Substitutions in a minibinder against a Hymenobacter barstar domain protein

The target was a barstar (barnase inhibitor) domain-containing protein from Hymenobacter.

Target sequence: MSTTYPFLVADLEDQATPGRQQRLLVNLSNMDDYYNVFEKYGFSGSGASWAEHIETILEEHAPALLDHVELLGQGEIFGVYTDGPGATEQFLALIQPIFGDLGSLSKYLSQADPGDFFE

Starting binder: PSRFARRLIAEMKNPELALERLIRFLEFLIDVAKSTGDEKLIEAQIRSGIEAIEDYIEVLKRN

This is the structural model for those sequences.
């Protein structure tokens, strides 16, 4: 079992800039069980839905991390750039336990008010 | 309002900000293609991103 699931982590190497040293990817195209859990609670479950939820979690629990990550989400892709392995580790430590398990994700989503979210 | 909501409101008022966000998303997809070596994984998303950019350019031309 991957300790980063569902996030795929890579170094950007030759493509790296100061704010974009590593990237995390979630490709949602074959994750129907995730879409079902989001939709159960009134969320789209799109890449934008992931970005909105994760940014909200970071604002509440680790606001300083928002200066070290760039969240991107559209269609069936959720993405993160981080400015280094430290930011990646902080992101995963907070977010992976929630999003890496459908039971944990369902619990989090059940507590979010869909009226507070666009997606 | 959340940071996400403020950004969406700003994009409704200024289509250039929406275009910038779509360009950053396309940059991300290109980086994924380079890092995986498998551009087919995200090819449809890259095409969709390019089409969205073209649509926003049309909006900017009208304003």
């Amino acid at each position: 079992m991957s300790t980063t699931y569902p996030f795929l982590v890579a170094d950007l190497e030759d493509q790296a800039t100061p704010g974009r040293q590593q990237r995390l990817l979630v490709n949602l195209s074959n994750m129907d069980d995730y879409y079902n859990v989001f939709e159960k609670y009134g969320f789209s479950g799109s890449g934008a839905s992931w970005a909105e939820h994760i940014e909200t979690i970071l604002e509440e629990h680790a606001p300083a991390l928002l200066d070290h990550v760039e969240l991107l989400g559209q269609g069936e892709i959720f993405g993160v750039y981080t400015d280094g392995p430290g930011a990646t580790e902080q992101f995963l430590a907070l977010i992976q336990p929630i999003f890496g398990d459908l039971g944990s994700l369902s619990k989090y989503l059940s507590q979010a008010d869909p009226g507070d979210f666009f997606e | 309002p959340s940071r996400f909501a403020r950004r969406l409101i700003a994009e409704m008022k200024n289509p250039e900000l929406a275009l910038e966000r779509l360009i950053r998303f396309l940059e991300f997809l290109i980086d994924v293609a380079k890092s995986t070596g498998d551009e087919k994984l995200i090819e449809a998303q890259i095409r969709s991103g390019i089409e969205a950019i073209e649509d926003y350019i049309e909006v900017l031309k009208r304003n």

All structures, and all verdicts on whether binding improved, weakened or held, were computed rather than measured.

1. The first variant combined R to G at position 7, T to D at 36 and Q to N at 45, and ranked worse than the start. Helix 1 lost the salt bridge from R7 to target E55, and the shorter N45 in helix 3 no longer reached target I77. Loop position 36 only grazed target R23 either way. Either loss could have mattered, as could glycine's tendency to loosen helices.

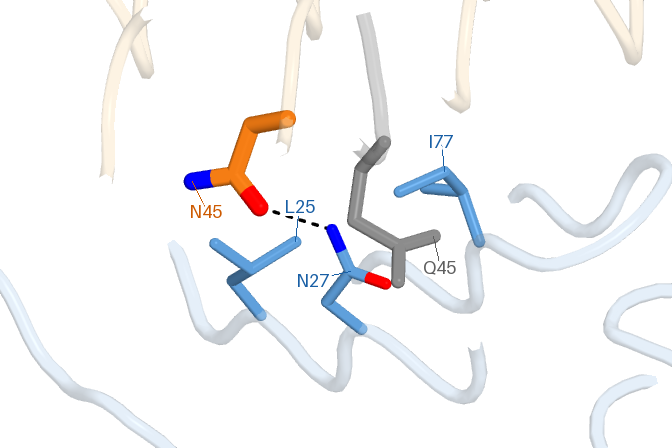
Q to N at position 45 near target L25, N27 and I77, with the old binder overlaid on the new pose (old side chain gray, new orange, target residues blue). Throughout, dashed lines are the polar contacts of just the one model drawn; the text follows the consensus of the predictions, so the two can differ.

2. S to T at position 2, F to Y at 4 and A to E at 10 ranked better, giving the current lead. T2, just before helix 1, replaced a glancing contact with hydrogen bonds to target E52 and, backbone to backbone, D116, and packed against target F117. Y4 still lay against target A51 and E52, while position 10 made no lasting contact. Anchoring the N-terminus plausibly helped, though no substitution was isolated.

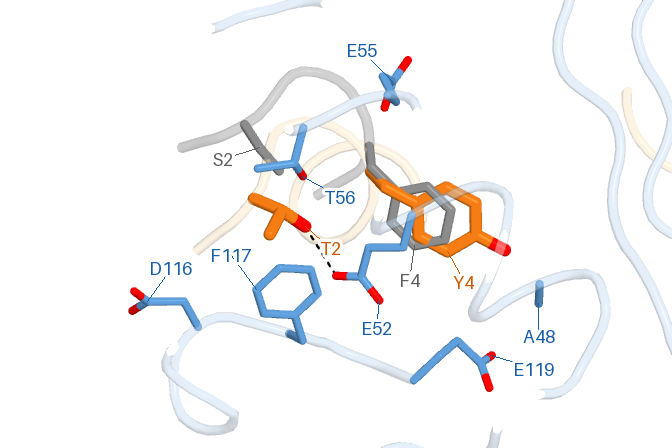
F to Y at position 4 and S to T at 2, with target E52, D116 and F117.

3. With R to N at position 21 and E to F at 27, both in helix 2, the design ranked worse. R21 had only brushed target Q74, but E27 had formed a salt bridge with target R20. Phenylalanine broke that pair, and binder R24 now sat close to the like-charged R20, a likely penalty.

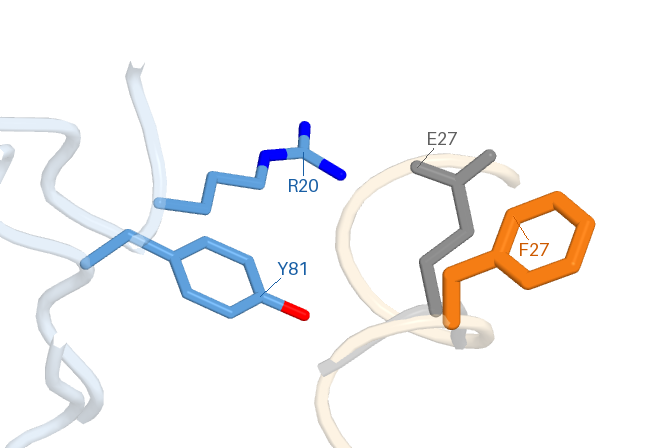
E to F at position 27, with target R20 and Y81.

4. R to F at position 7, R to K at 21 and L to F at 41 also ranked worse. In helix 3, F41 gained packing against target N27, S29, E76 and I77, but neither F7 nor K21 held a contact. Losing the bridge from R7 to target E55 had again accompanied a decline, suggesting that this charge pair mattered.

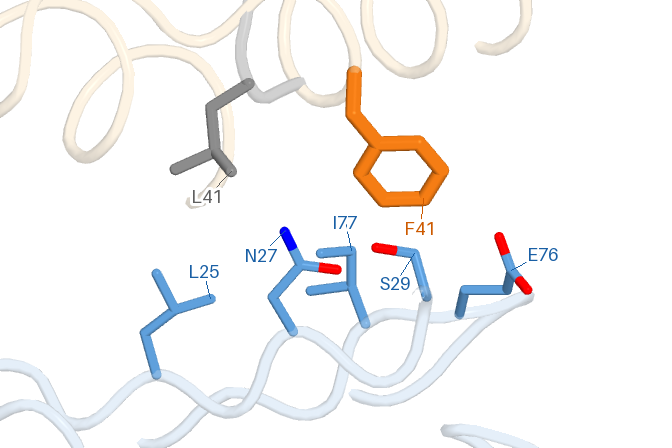
L to F at position 41, with target N27, S29, E76 and I77.

5. The variant carrying R to K at position 3, Y to N at 4 and T to W at 36 ranked far worse. It could not be placed reliably on the target, so its contacts were unknown. Binder R3 and Y4 had covered target A51, E52, E55 and E59, and swapping the ring for a small amide may have undermined that patch.

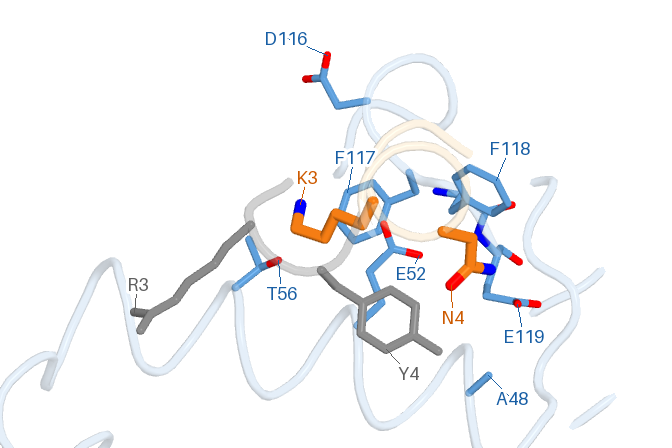
Y to N at position 4 and R to K at 3, overlaid on the earlier pose near target E52 and T56.

6. E to W at position 27, F to D at 28 and S to D at 35 ranked far worse, again without a dependable binding geometry. In helix 2, E27 had paired with target R20, S35 had hydrogen-bonded to target R23, and F28 had nestled among target R23, L25, L72, I77, G79 and Y81. A carboxylate would probably be costly in that largely nonpolar site.

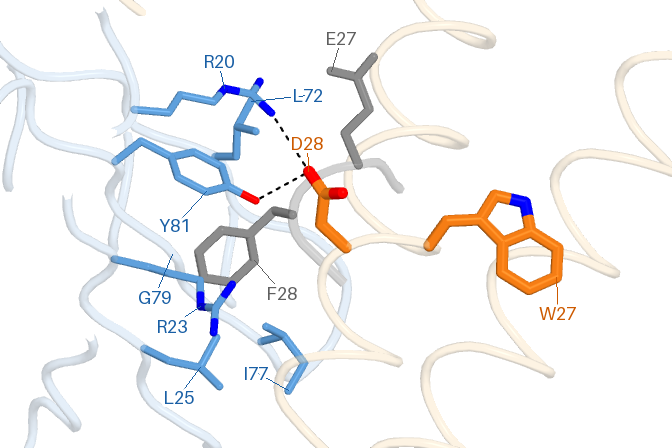
F to D at position 28 and E to W at 27, with target R20, L25, L72 and Y81.

7. L to F at position 29, E to A at 43 and S to A at 48 ranked far better and became the current lead. In helix 3, A48 settled against target Q74 and I77, where serine had made no lasting contact, and binder L41 gained packing against target L25 and N27. Position 29 lost its hold on target I77 in this model, and 43 stayed off the interface. Closer seating of helix 3, aided by alanine's helical preference, was one possible explanation.

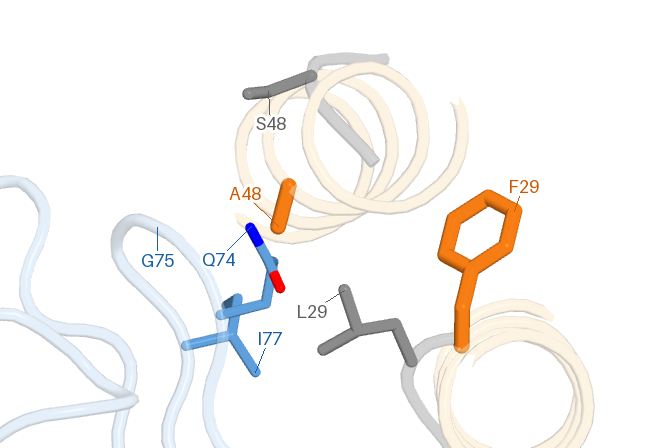
S to A at position 48 and L to F at 29 near target Q74 and I77, with the old binder overlaid on the new pose.

8. Next came R to S at position 3, R to I at 21 and K to H at 34, which ranked far worse. S3 hydrogen-bonded to target E59 but lacked arginine's salt bridge to target E55, and I21 lost a hydrogen bond to the target G73 backbone. Position 34 stayed marginal, so the missing arginines seemed the likelier cause.

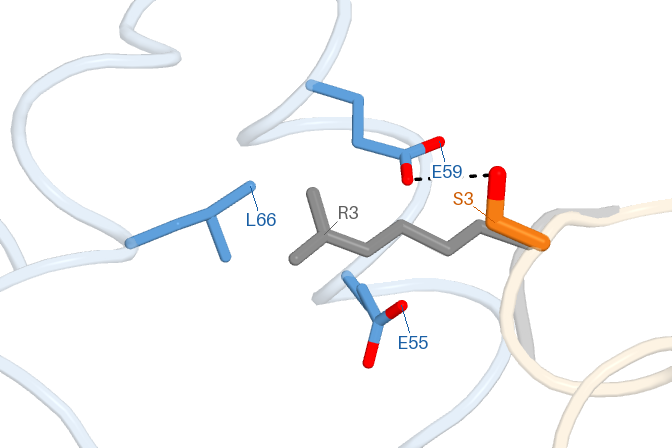
R to S at position 3, with target E55, E59 and L66.

9. Pairing F to L at position 25 with F to I at 28 produced a variant that ranked worse. Binder position 25 traded target I77 for L72 while keeping Q74. I28 stayed in phenylalanine's site but lost contact with target L25 and a backbone hydrogen bond to target Y81. The smaller side chains may have covered the target's strands less fully.

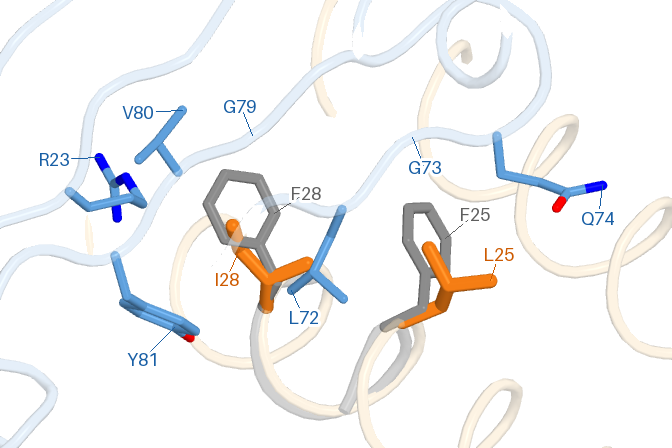
F to I at position 28 and F to L at 25, with target R23, L72, Q74 and Y81.

10. F to L at position 25, this time with Q to L at 45, ranked better and was carried forward as the current lead. Binder L25 fitted against target L72, G73 and Q74, while L45 offered target I77 a nonpolar partner in place of an amide. Leucine at 25 was evidently acceptable, which pointed to I28 as the previous variant's liability.

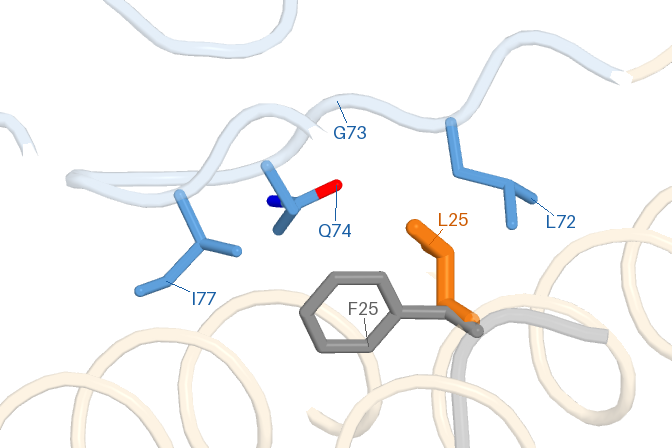
F to L at position 25, with target L72, G73, Q74 and I77.

11. F to Y at position 28, L to I at 45 and E to D at 51 ranked about the same, so the current lead stayed. Y28 kept the ring's packing and added a hydrogen bond to the target L24 backbone, and I45 still met target I77. In helix 3, the shorter D51 held target Q74 but lost the G75 backbone. Gains and losses may have cancelled.

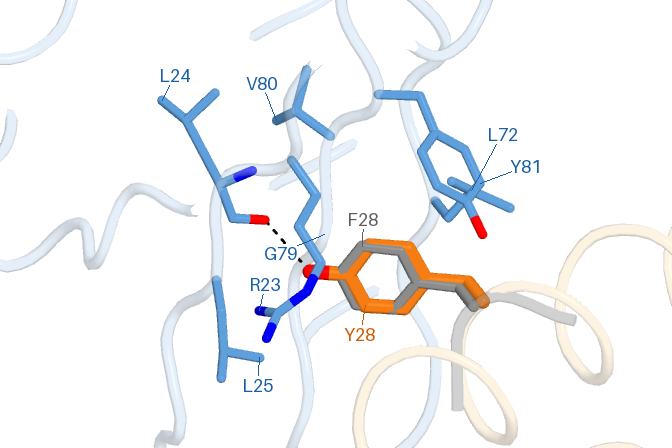
F to Y at position 28, with target R23, L24, L25, L72 and Y81.

12. Y to W at position 4 with S to A at 35 ranked roughly level and was not kept. The larger ring extended its packing to target E55 and L71. Meanwhile A35 gave up the hydrogen bond to target R23, and binder R3 lost its bridge to target E55, perhaps offsetting that gain.

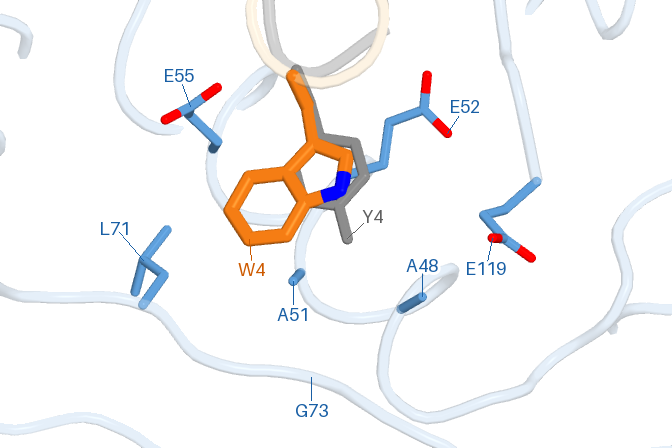
Y to W at position 4, with target A51, E52, E55 and L71.

13. After P to R at position 1, A to N at 5 and L to Y at 45, the design ranked far worse. R1 remained peripheral, N5 gained contacts with target D116 and F118, and Y45 reached target L25 as well as I77. Binder T2, R3 and L25 each lost some packing, but the contacts did not explain so large a drop.

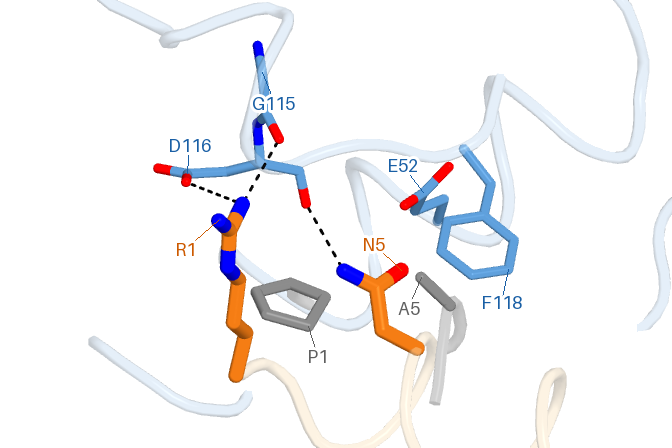
A to N at position 5 and P to R at 1, with target E52, D116 and F118.

14. L to F at position 8 and R to E at 47 left the ranking essentially unchanged, and neither was retained. In helix 1, F8 rested on target F118 as leucine had. In helix 3, a salt bridge to target E76 became a like-charge encounter, hinting that this pair contributed little.

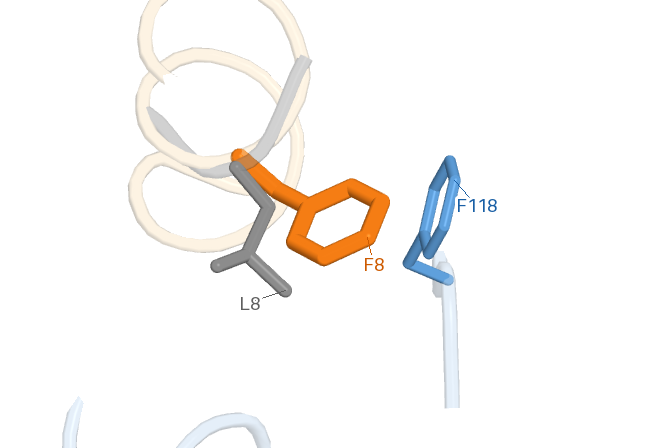
L to F at position 8, with target F118.

15. D to M at position 31, R to M at 47 and A to F at 52 ranked worse. In helix 2, M31 exchanged a salt bridge with target R23 for packing against target L12, R23 and Y81. M47 let go of target E76, F52 still touched target Q74, and binder R3 lost its bridge to target E55. The added packing apparently did not repay the lost charge pairs.

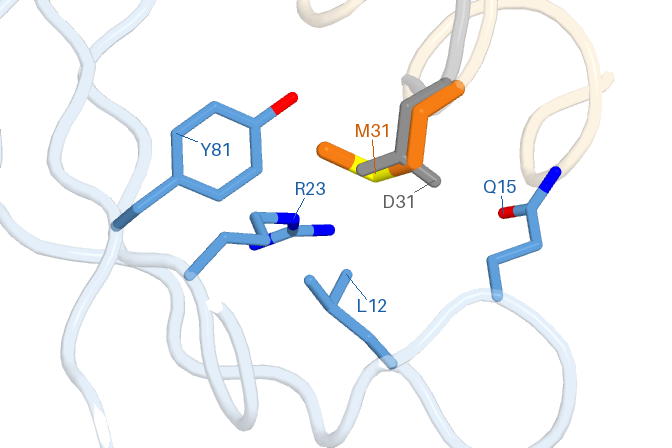
D to M at position 31, with target L12, R23 and Y81.

16. A variant with Y to I at position 4 and D to W at 31 likewise ranked worse. I4 still contacted target A51 and E52 and added E55. W31 lay against target L12, Q15 and R23, but R23 lost its salt bridge and its contacts with binder V32 and S35. This again suggested a preference for aspartate at 31, although losing the ring at 4 could have contributed.

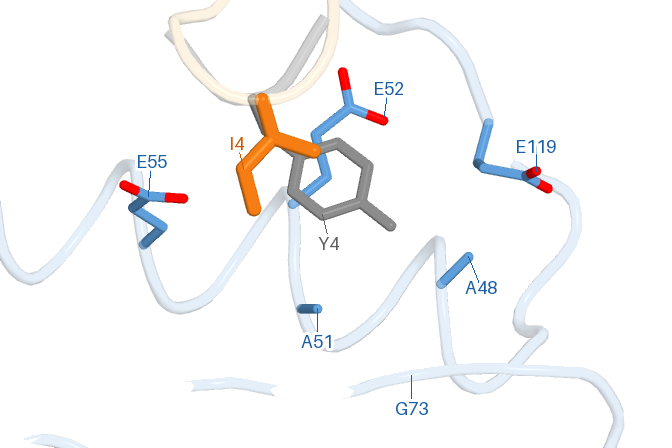
Y to I at position 4, with target A51, E52 and E55.

17. Y to W at position 4, L to Y at 8 and V to A at 32 ranked on a par with the current lead and did not replace it. W4 spread onto target A48, E55, F118 and E119, Y8 kept target F118, and A32 kept target R23. Binder M12 lost its contact with F118, and the larger rings brought no evident net benefit.

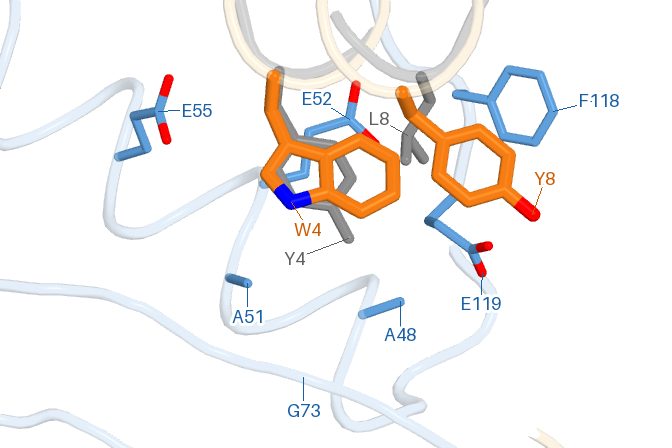
Y to W at position 4 and L to Y at 8, with target A48, E52, F118 and E119.

The best design was variant 10, which ranked far better than the start and had a confidently predicted interface. It carried T2, Y4, E10, L25, F29, A43, L45 and A48 from variants 2, 7 and 10.

Final binder: PTRYARRLIEEMKNPELALERLIRLLEFFIDVAKSTGDEKLIAALIRAGIEAIEDYIEVLKRN

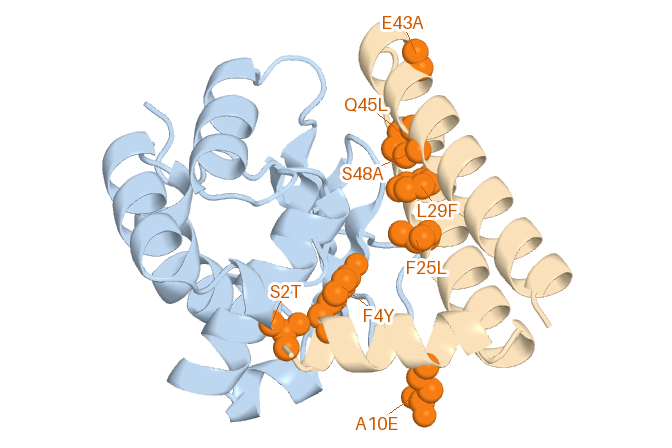
The final complex, with the target pale blue, the binder pale orange and side chains changed from the start as orange spheres.

For this target, the predictions favored a nonpolar center bordered by complementary charges, though substitutions came in groups and individual preferences remained inferences. The center called for phenylalanine or tyrosine at binder position 28, against target L25, L72 and Y81. It was supported by binder L25, an aliphatic residue at 45 facing target I77, and a small alanine at 48 beside target Q74. At the binder's N-terminal end, the favored combination was threonine at 2, an aromatic at 4, and leucine or an aromatic at 8 over target F118.

Around the edge, the predictions favored binder arginines at 3 and 7 for target E55 and at 21 for target G73 and Q74, plus acidic residues at 27 and 31 for target R20 and R23. They argued against aspartate or isoleucine at binder position 28 and against trading those charge pairs for hydrophobic bulk. Enlarging side chains simply to add contacts was not reliably rewarded.